Nanobody design against an esterase family protein from Tetragenococcus halophilus

Target esterase: MHFEQRSFYSNQLEKEMPFNVYGHAGKAVLVFPSSGGSQNEYADFGMIASCSSFIEKGLLRFYTAASYDNESWLANNKSPHEMAEAHRCYENYIIQELIPLITYETNSPQVIATGCSMGGFHTLNFALKHPDIFTTAIALSGVYDIRFFTGDYYNDLAVYFNSPIDYLPSLKDPWFIDHYRQNTYITCVGQGDWELPHLLQTKNLQKILKLETYFSIRIPWYTKHLMHKINFNLLA

Starting nanobody, numbered sequentially rather than by an antibody scheme: EVQLVESGGGLVQTGDSLRLSCAASGSTENIQIMAWFRQAPGKQRELVARVESDGGTYYADFAKVRFTISRDTAKQTVYLQMSSLRPEDTAVYYCAVAKGFALYWGQGTQVTVSS

Predicted complex (target, then binder):
């Protein structure tokens, strides 16, 4: 399998940001790691191996990002507003620096987003805020209410606009709504008691988006077979 | 590309009422949220109230009883009716609007409530 460990200096984050590349051709997949995870996490949990047939055939090329969560949504020393402003720097890094590199290298203006848990949050939040870039999103056991990370944020607007469960009901801009109707959003969540809040949040999004939801008893931990069970024919 | 003009601030007495106005101009189609924030000296900026495109309203706890937010969609103007004003309401009041995921802020209007 073609594999590269890469990095470049991010002007938006003012630091060197690593990422890994798996594969040589096909649709670009940007992977967001779980809570504070590294660019190695997706492979370490066996997800790259589970997708190996698609990667070797040149159908998919994976770009696995590093997180910034410890400086943003997981920063215990920051107010919710400060967390949101730190996240905005990460969003600018992804959208203005990493995505252009990916779309240039793959000769495609559009990218599949995916991730689990915290990565599931980033997957859906980025895809909803940038629906012209992320036309397919596969969120695994995600959270979609930012209060999971911040607690009460007292309706701070910067935080509000990173909470899909809060911003989607009032979003009426036809540019966004028309993209959402054309795009593909797939969510996966377990059916155990532990995951009931995630299941309820996923069901609440259903009326706004055409969601395909896959259930597994073993979510939120990466199951080696979950990506294999997501038929990429549904993504076309 | 959205410009905000606040008006209605000033000096008032404890117990008085005051109505703030904020008119949005420029690219005002599909504004998602119109809101009022305030910032007292040495304190963080805090939400007072917001109104969403579907007419839903949300208030901070201190504002729930004494303040009313309203919106004139035809004029793209948001109002904050403040009653029973107290010295602790003294702050710069900022208008904010959201269009898509972009936030626009006004310059602020001073409200001073004397005892």

All structures and binding outcomes here were predicted by computation, and none was measured.

Mutant 1. Predicted affinity following E52→L, in the binder's CDR2, turned out about the same as that of the starting design. The glutamate had hydrogen-bonded to target Y160 and rested against target S170, whereas the leucine only grazed them. Elsewhere, binder I33 and Y58 gained contacts while N30 and R50 lost some. The hydrogen bond was apparently dispensable or compensated for, and the starting design remained the incumbent.

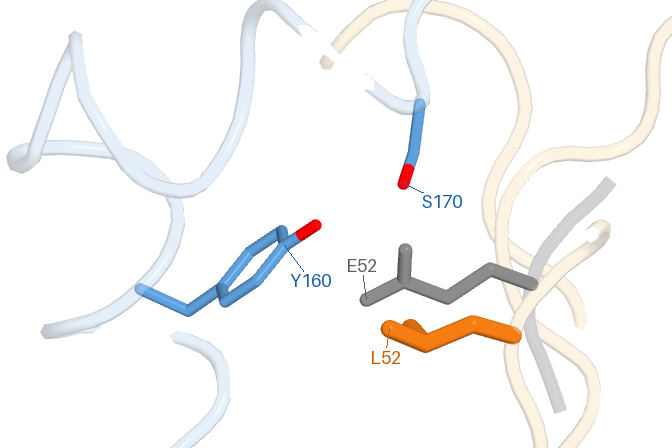
E52→L beside target Y160 and S170, with the old side chain in gray, the new one in orange and target residues in blue. Each close-up shows one of several predicted models, with close polar atoms joined by dashes; a bond that most other predictions lack is treated as absent in the text.

Mutant 2. Within the binder's CDR3, the L103→D swap greatly increased predicted affinity. The leucine had leaned on target L157, while the aspartate lay against target F161. Binder F101 also reached target L128, although binder Q32 lost its hydrogen bond to the target's Y167 backbone. These contacts did not explain so large a gain from putting a charge beside hydrophobic residues, but a short acidic side chain may have suited the wider electrostatic surroundings. This mutant became the incumbent.

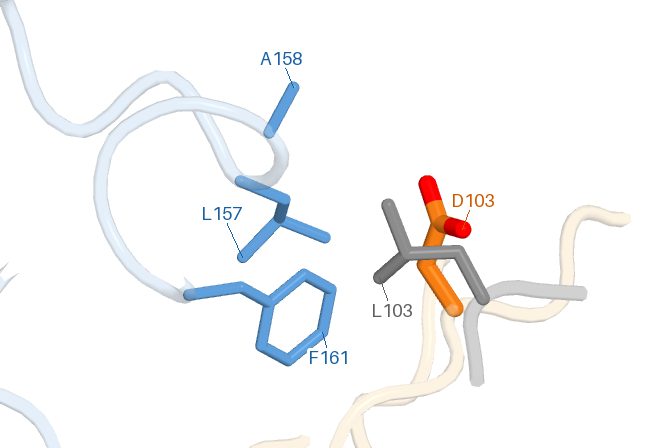
L103→D with target L157, A158 and F161.

Mutant 3. Computed against the incumbent, F101→L in CDR3 was negative for binding. The phenylalanine had sat among target L128, K129, F161, Y167, L171 and F176, a largely hydrophobic patch. Leucine kept most of these neighbours but lost L128, and the binder shifted, drawing its N30 away from target K172 and D173. A smaller, nonaromatic side chain probably filled the patch less well. F101 was retained.

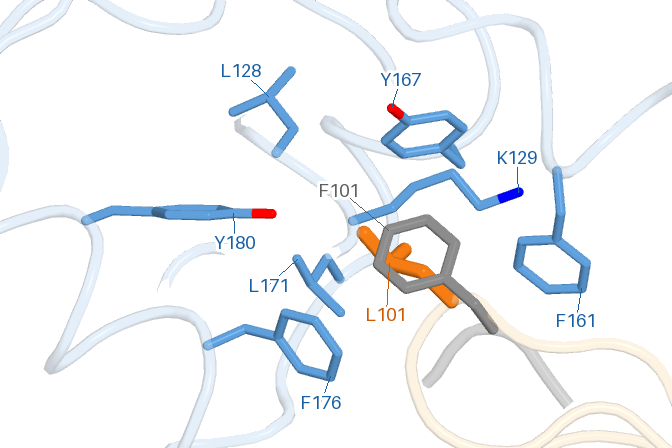
F101→L among target L128, K129, F161, Y167, L171, F176 and Y180.

Mutant 4. For N30→Y in CDR1, the prediction was improved binding relative to the incumbent. The asparagine had touched K172 and D173 in a target loop. Tyrosine kept both and extended to target P174, while binder D103 picked up target L157. Aromatic rings often stack well against proline, which may account for the gain. Y30 was carried forward alongside D103.

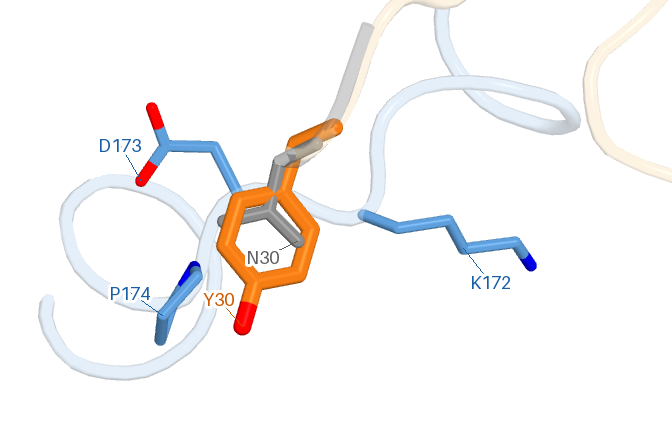
N30→Y with target K172, D173 and P174.

Mutant 5. Modelled affinity after I33→L in CDR1 was essentially unchanged. Leucine preserved the isoleucine's contact with target Y160 and added target L157. Binder E52 gained a hydrogen bond to target S170 as binder Q32 lost one to target Y160. The two similarly sized hydrophobic side chains seemed interchangeable here, and the incumbent kept I33.

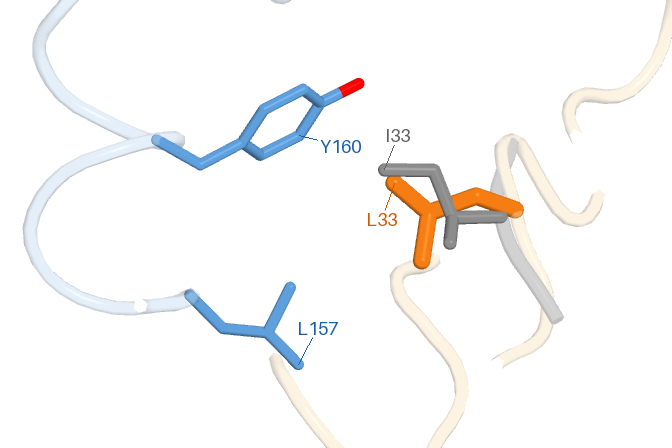
I33→L with target L157 and Y160.

Mutant 6. Together, Q32→W in CDR1 and D103→M in CDR3 decreased the binder's predicted affinity. The glutamine had hydrogen-bonded to target Y160 and touched target S170 and L171. Tryptophan gave up that bond while spreading onto target F161 and Y167, and binder Y30 lost target K172. Methionine met target L157 and F161 just as aspartate had, but without the charge. Either the added bulk or the missing charge could have been responsible, and neither swap was kept.

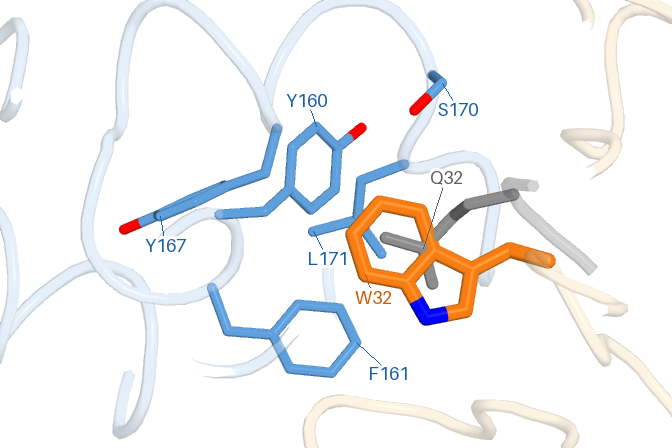
Q32→W with target Y160, F161, Y167, S170 and L171.

Mutant 7. Compared with the incumbent, R50→L in CDR2 plus D103→I in CDR3 was computed to be unfavorable for binding. The arginine's hydrogen bond to target N155 disappeared, leaving a leucine that only skimmed target Y154 and L157. Isoleucine at 103 still met target L157 and F161, and binder Q32 gained hydrogen bonds to target S170 and the Y167 backbone. Each swap traded a charged group for a hydrophobic one, and their effects could not be separated. The incumbent stood.

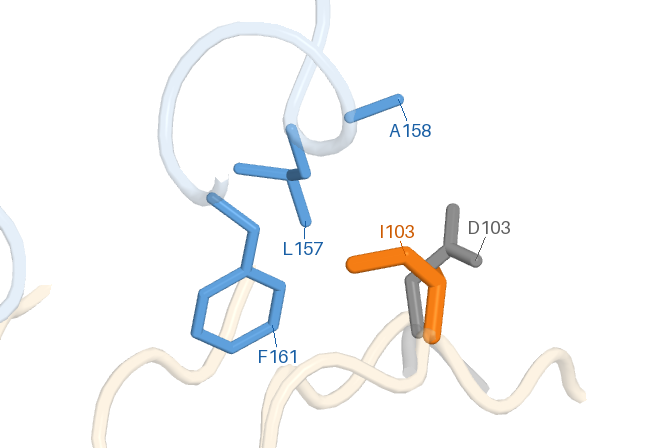
D103→I with target L157, A158 and F161.

Mutant 8. With I33→N in CDR1, predicted binding was greatly weakened relative to the incumbent. The isoleucine's nonpolar contact with target Y160 gave way to a hydrogen bond with the same residue. The accompanying changes at binder Q32 and E52 matched those seen with the harmless I33→L, so the likelier cause was the loss of hydrophobic cover for the target's ring. A new hydrogen bond need not repay the cost of taking an amide out of water. I33 stayed.

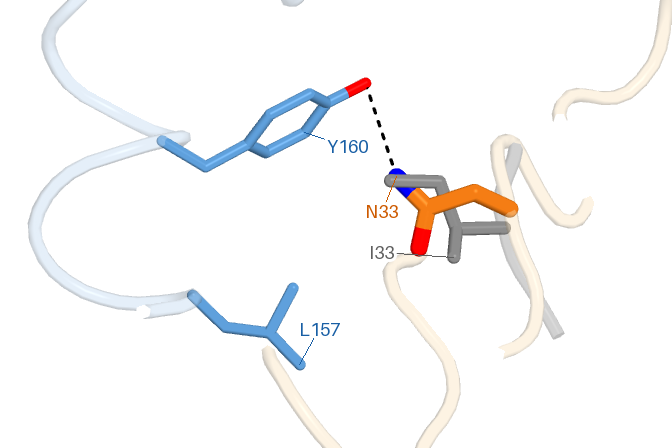
I33→N with target L157 and Y160.

Mutant 9. Predicted affinity following G100→I and D103→R, both in CDR3, turned out far lower. Where glycine had hardly met the target, isoleucine pressed against target K129, F161, Y167 and F176, and binder F101 lost its hold on F161 and Y167. The arginine gave up the aspartate's contacts with target L157 and F161 and brought a positive charge near target R88. Crowding of F101 and charge repulsion were both plausible causes, and the nearby R88 also suggested why aspartate had suited position 103. Both swaps were dropped.

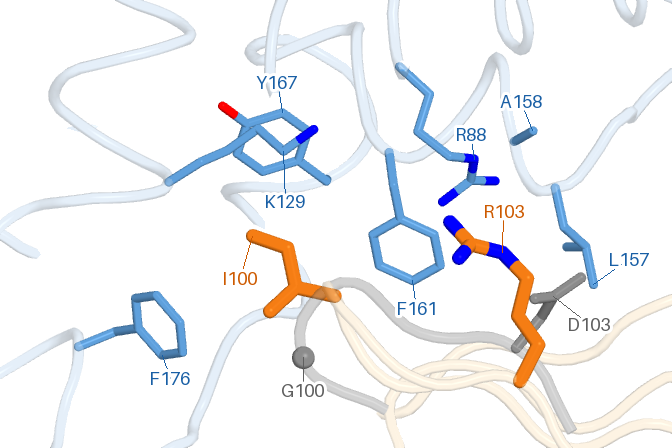
G100→I and D103→R with target R88, K129, L157, F161, Y167 and F176.

Mutant 10. In the binder's CDR1, Q32→Y sharply decreased modelled affinity. Tyrosine lay against target Y160, S170 and L171 but lacked the glutamine's hydrogen bond to Y160. That bond had also vanished with I33→L at no evident cost, so its loss alone was a poor explanation. A bulky, rigid ring may have fitted badly here, which would also agree with the mutant containing Q32→W. The incumbent kept Q32.

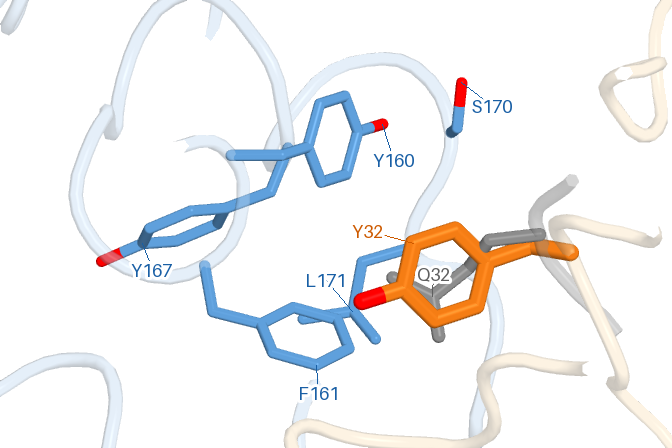
Q32→Y with target Y160, F161, Y167, S170 and L171.

Mutant 11. Computed against the incumbent, the CDR2 pair E52→L and S53→N was positive for binding. Position 52 made no lasting contact with the target before or after. At 53, serine had only brushed target S170, while the longer asparagine settled against it and hydrogen-bonded to its backbone. Binder I33 also gained target L157. The contacts, and the neutral result for E52→L in the starting design, pointed toward N53, though that swap was never tried alone. Both swaps entered the incumbent.

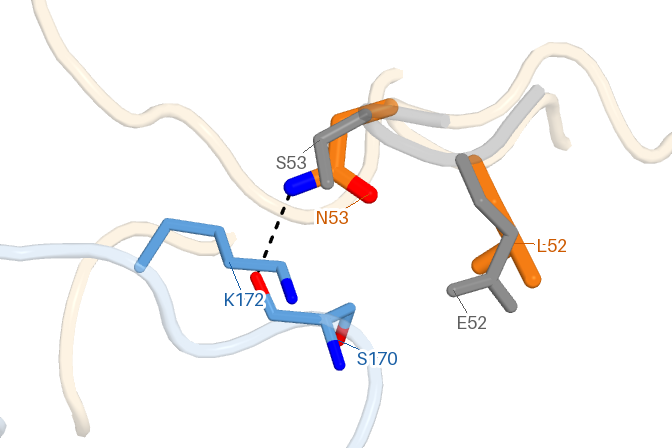
S53→N and E52→L with target S170 and K172.

Mutant 12. For K99→S in CDR3, the prediction was weaker binding than the incumbent's. Neither side chain held a consistent contact with the target, and nothing changed elsewhere in the interface, so the contacts left the result unexplained. An effect on loop shape or longer-range electrostatics was possible. K99 was retained.

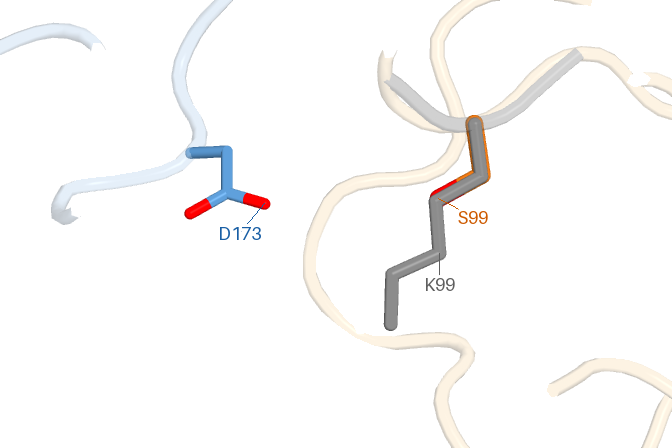
K99→S with target D173.

Mutant 13. Expected affinity after Y30→W in CDR1 and A98→Y in CDR3 came out lower. Tryptophan covered target K172, D173 and P174, as tyrosine had. At 98, tyrosine kept the alanine's contact with target F161 and added target L157. Meanwhile binder Q32 changed hydrogen-bond partners, and binder R50 and N53 lost close packing with target N155 and S170, respectively. The extra bulk may have unsettled the surrounding fit, but neither swap could be blamed individually. The incumbent was unchanged.

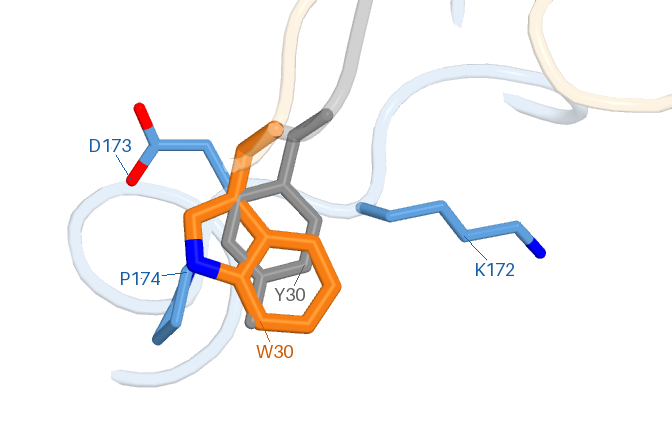
Y30→W with target K172, D173 and P174.

Mutant 14. Within CDR3, the F101→V swap greatly decreased the binder's predicted affinity. Phenylalanine had nestled among target K129, F161, Y167, L171 and F176. With valine, the binder could not be placed reliably on the target, so there were no new contacts to interpret. Alongside the milder loss with leucine, this suggested that F101 was an anchor, with the penalty growing as the side chain shrank. The swap was not kept.

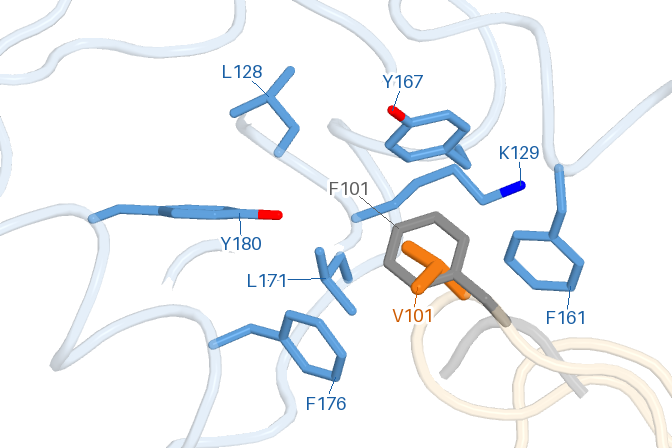
F101→V with target L128, K129, F161, Y167, L171, F176 and Y180.

The best design overall was mutant 11, which carried N30→Y, E52→L, S53→N and L103→D and was predicted to bind far better than the starting nanobody.

Final nanobody: EVQLVESGGGLVQTGDSLRLSCAASGSTEYIQIMAWFRQAPGKQRELVARVLNDGGTYYADFAKVRFTISRDTAKQTVYLQMSSLRPEDTAVYYCAVAKGFADYWGQGTQVTVSS

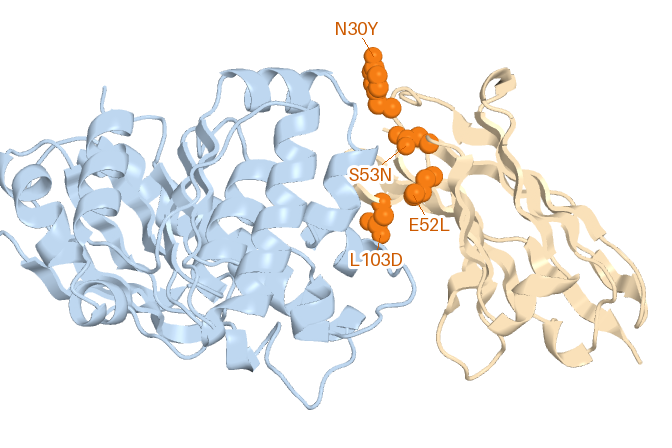
The whole final complex, with the target in pale blue, the binder in pale orange and the side chains that differ from the start as orange spheres.

Against this target, the predictions favored a large aromatic anchor, F101, in the patch formed by target K129, F161, Y167, L171 and F176. They also favored a short acidic residue at binder 103, beside target L157 and F161. In CDR1, they preferred tyrosine at 30 against target K172 to P174, glutamine at 32, and isoleucine or leucine at 33 over target Y160. In CDR2, the best model had N53 bonded to the target's S170 backbone and R50 bonded to target N155, while position 52 accepted glutamate or leucine. Binder F37, L47, Y58 and A98 completed the interface, and K99 was worth keeping despite its lack of direct contact.

The predictions disfavored shrinking binder 101, placing a polar amide at 33 and putting an aromatic ring at 32. On the less certain evidence of paired swaps, they also argued against a positive charge or a return to hydrophobic residues at 103, removing the arginine at 50, and adding bulk at 98 or 100. Larger side chains often touched more of the target in mutants whose predicted binding fell, so added contact alone was a poor guide.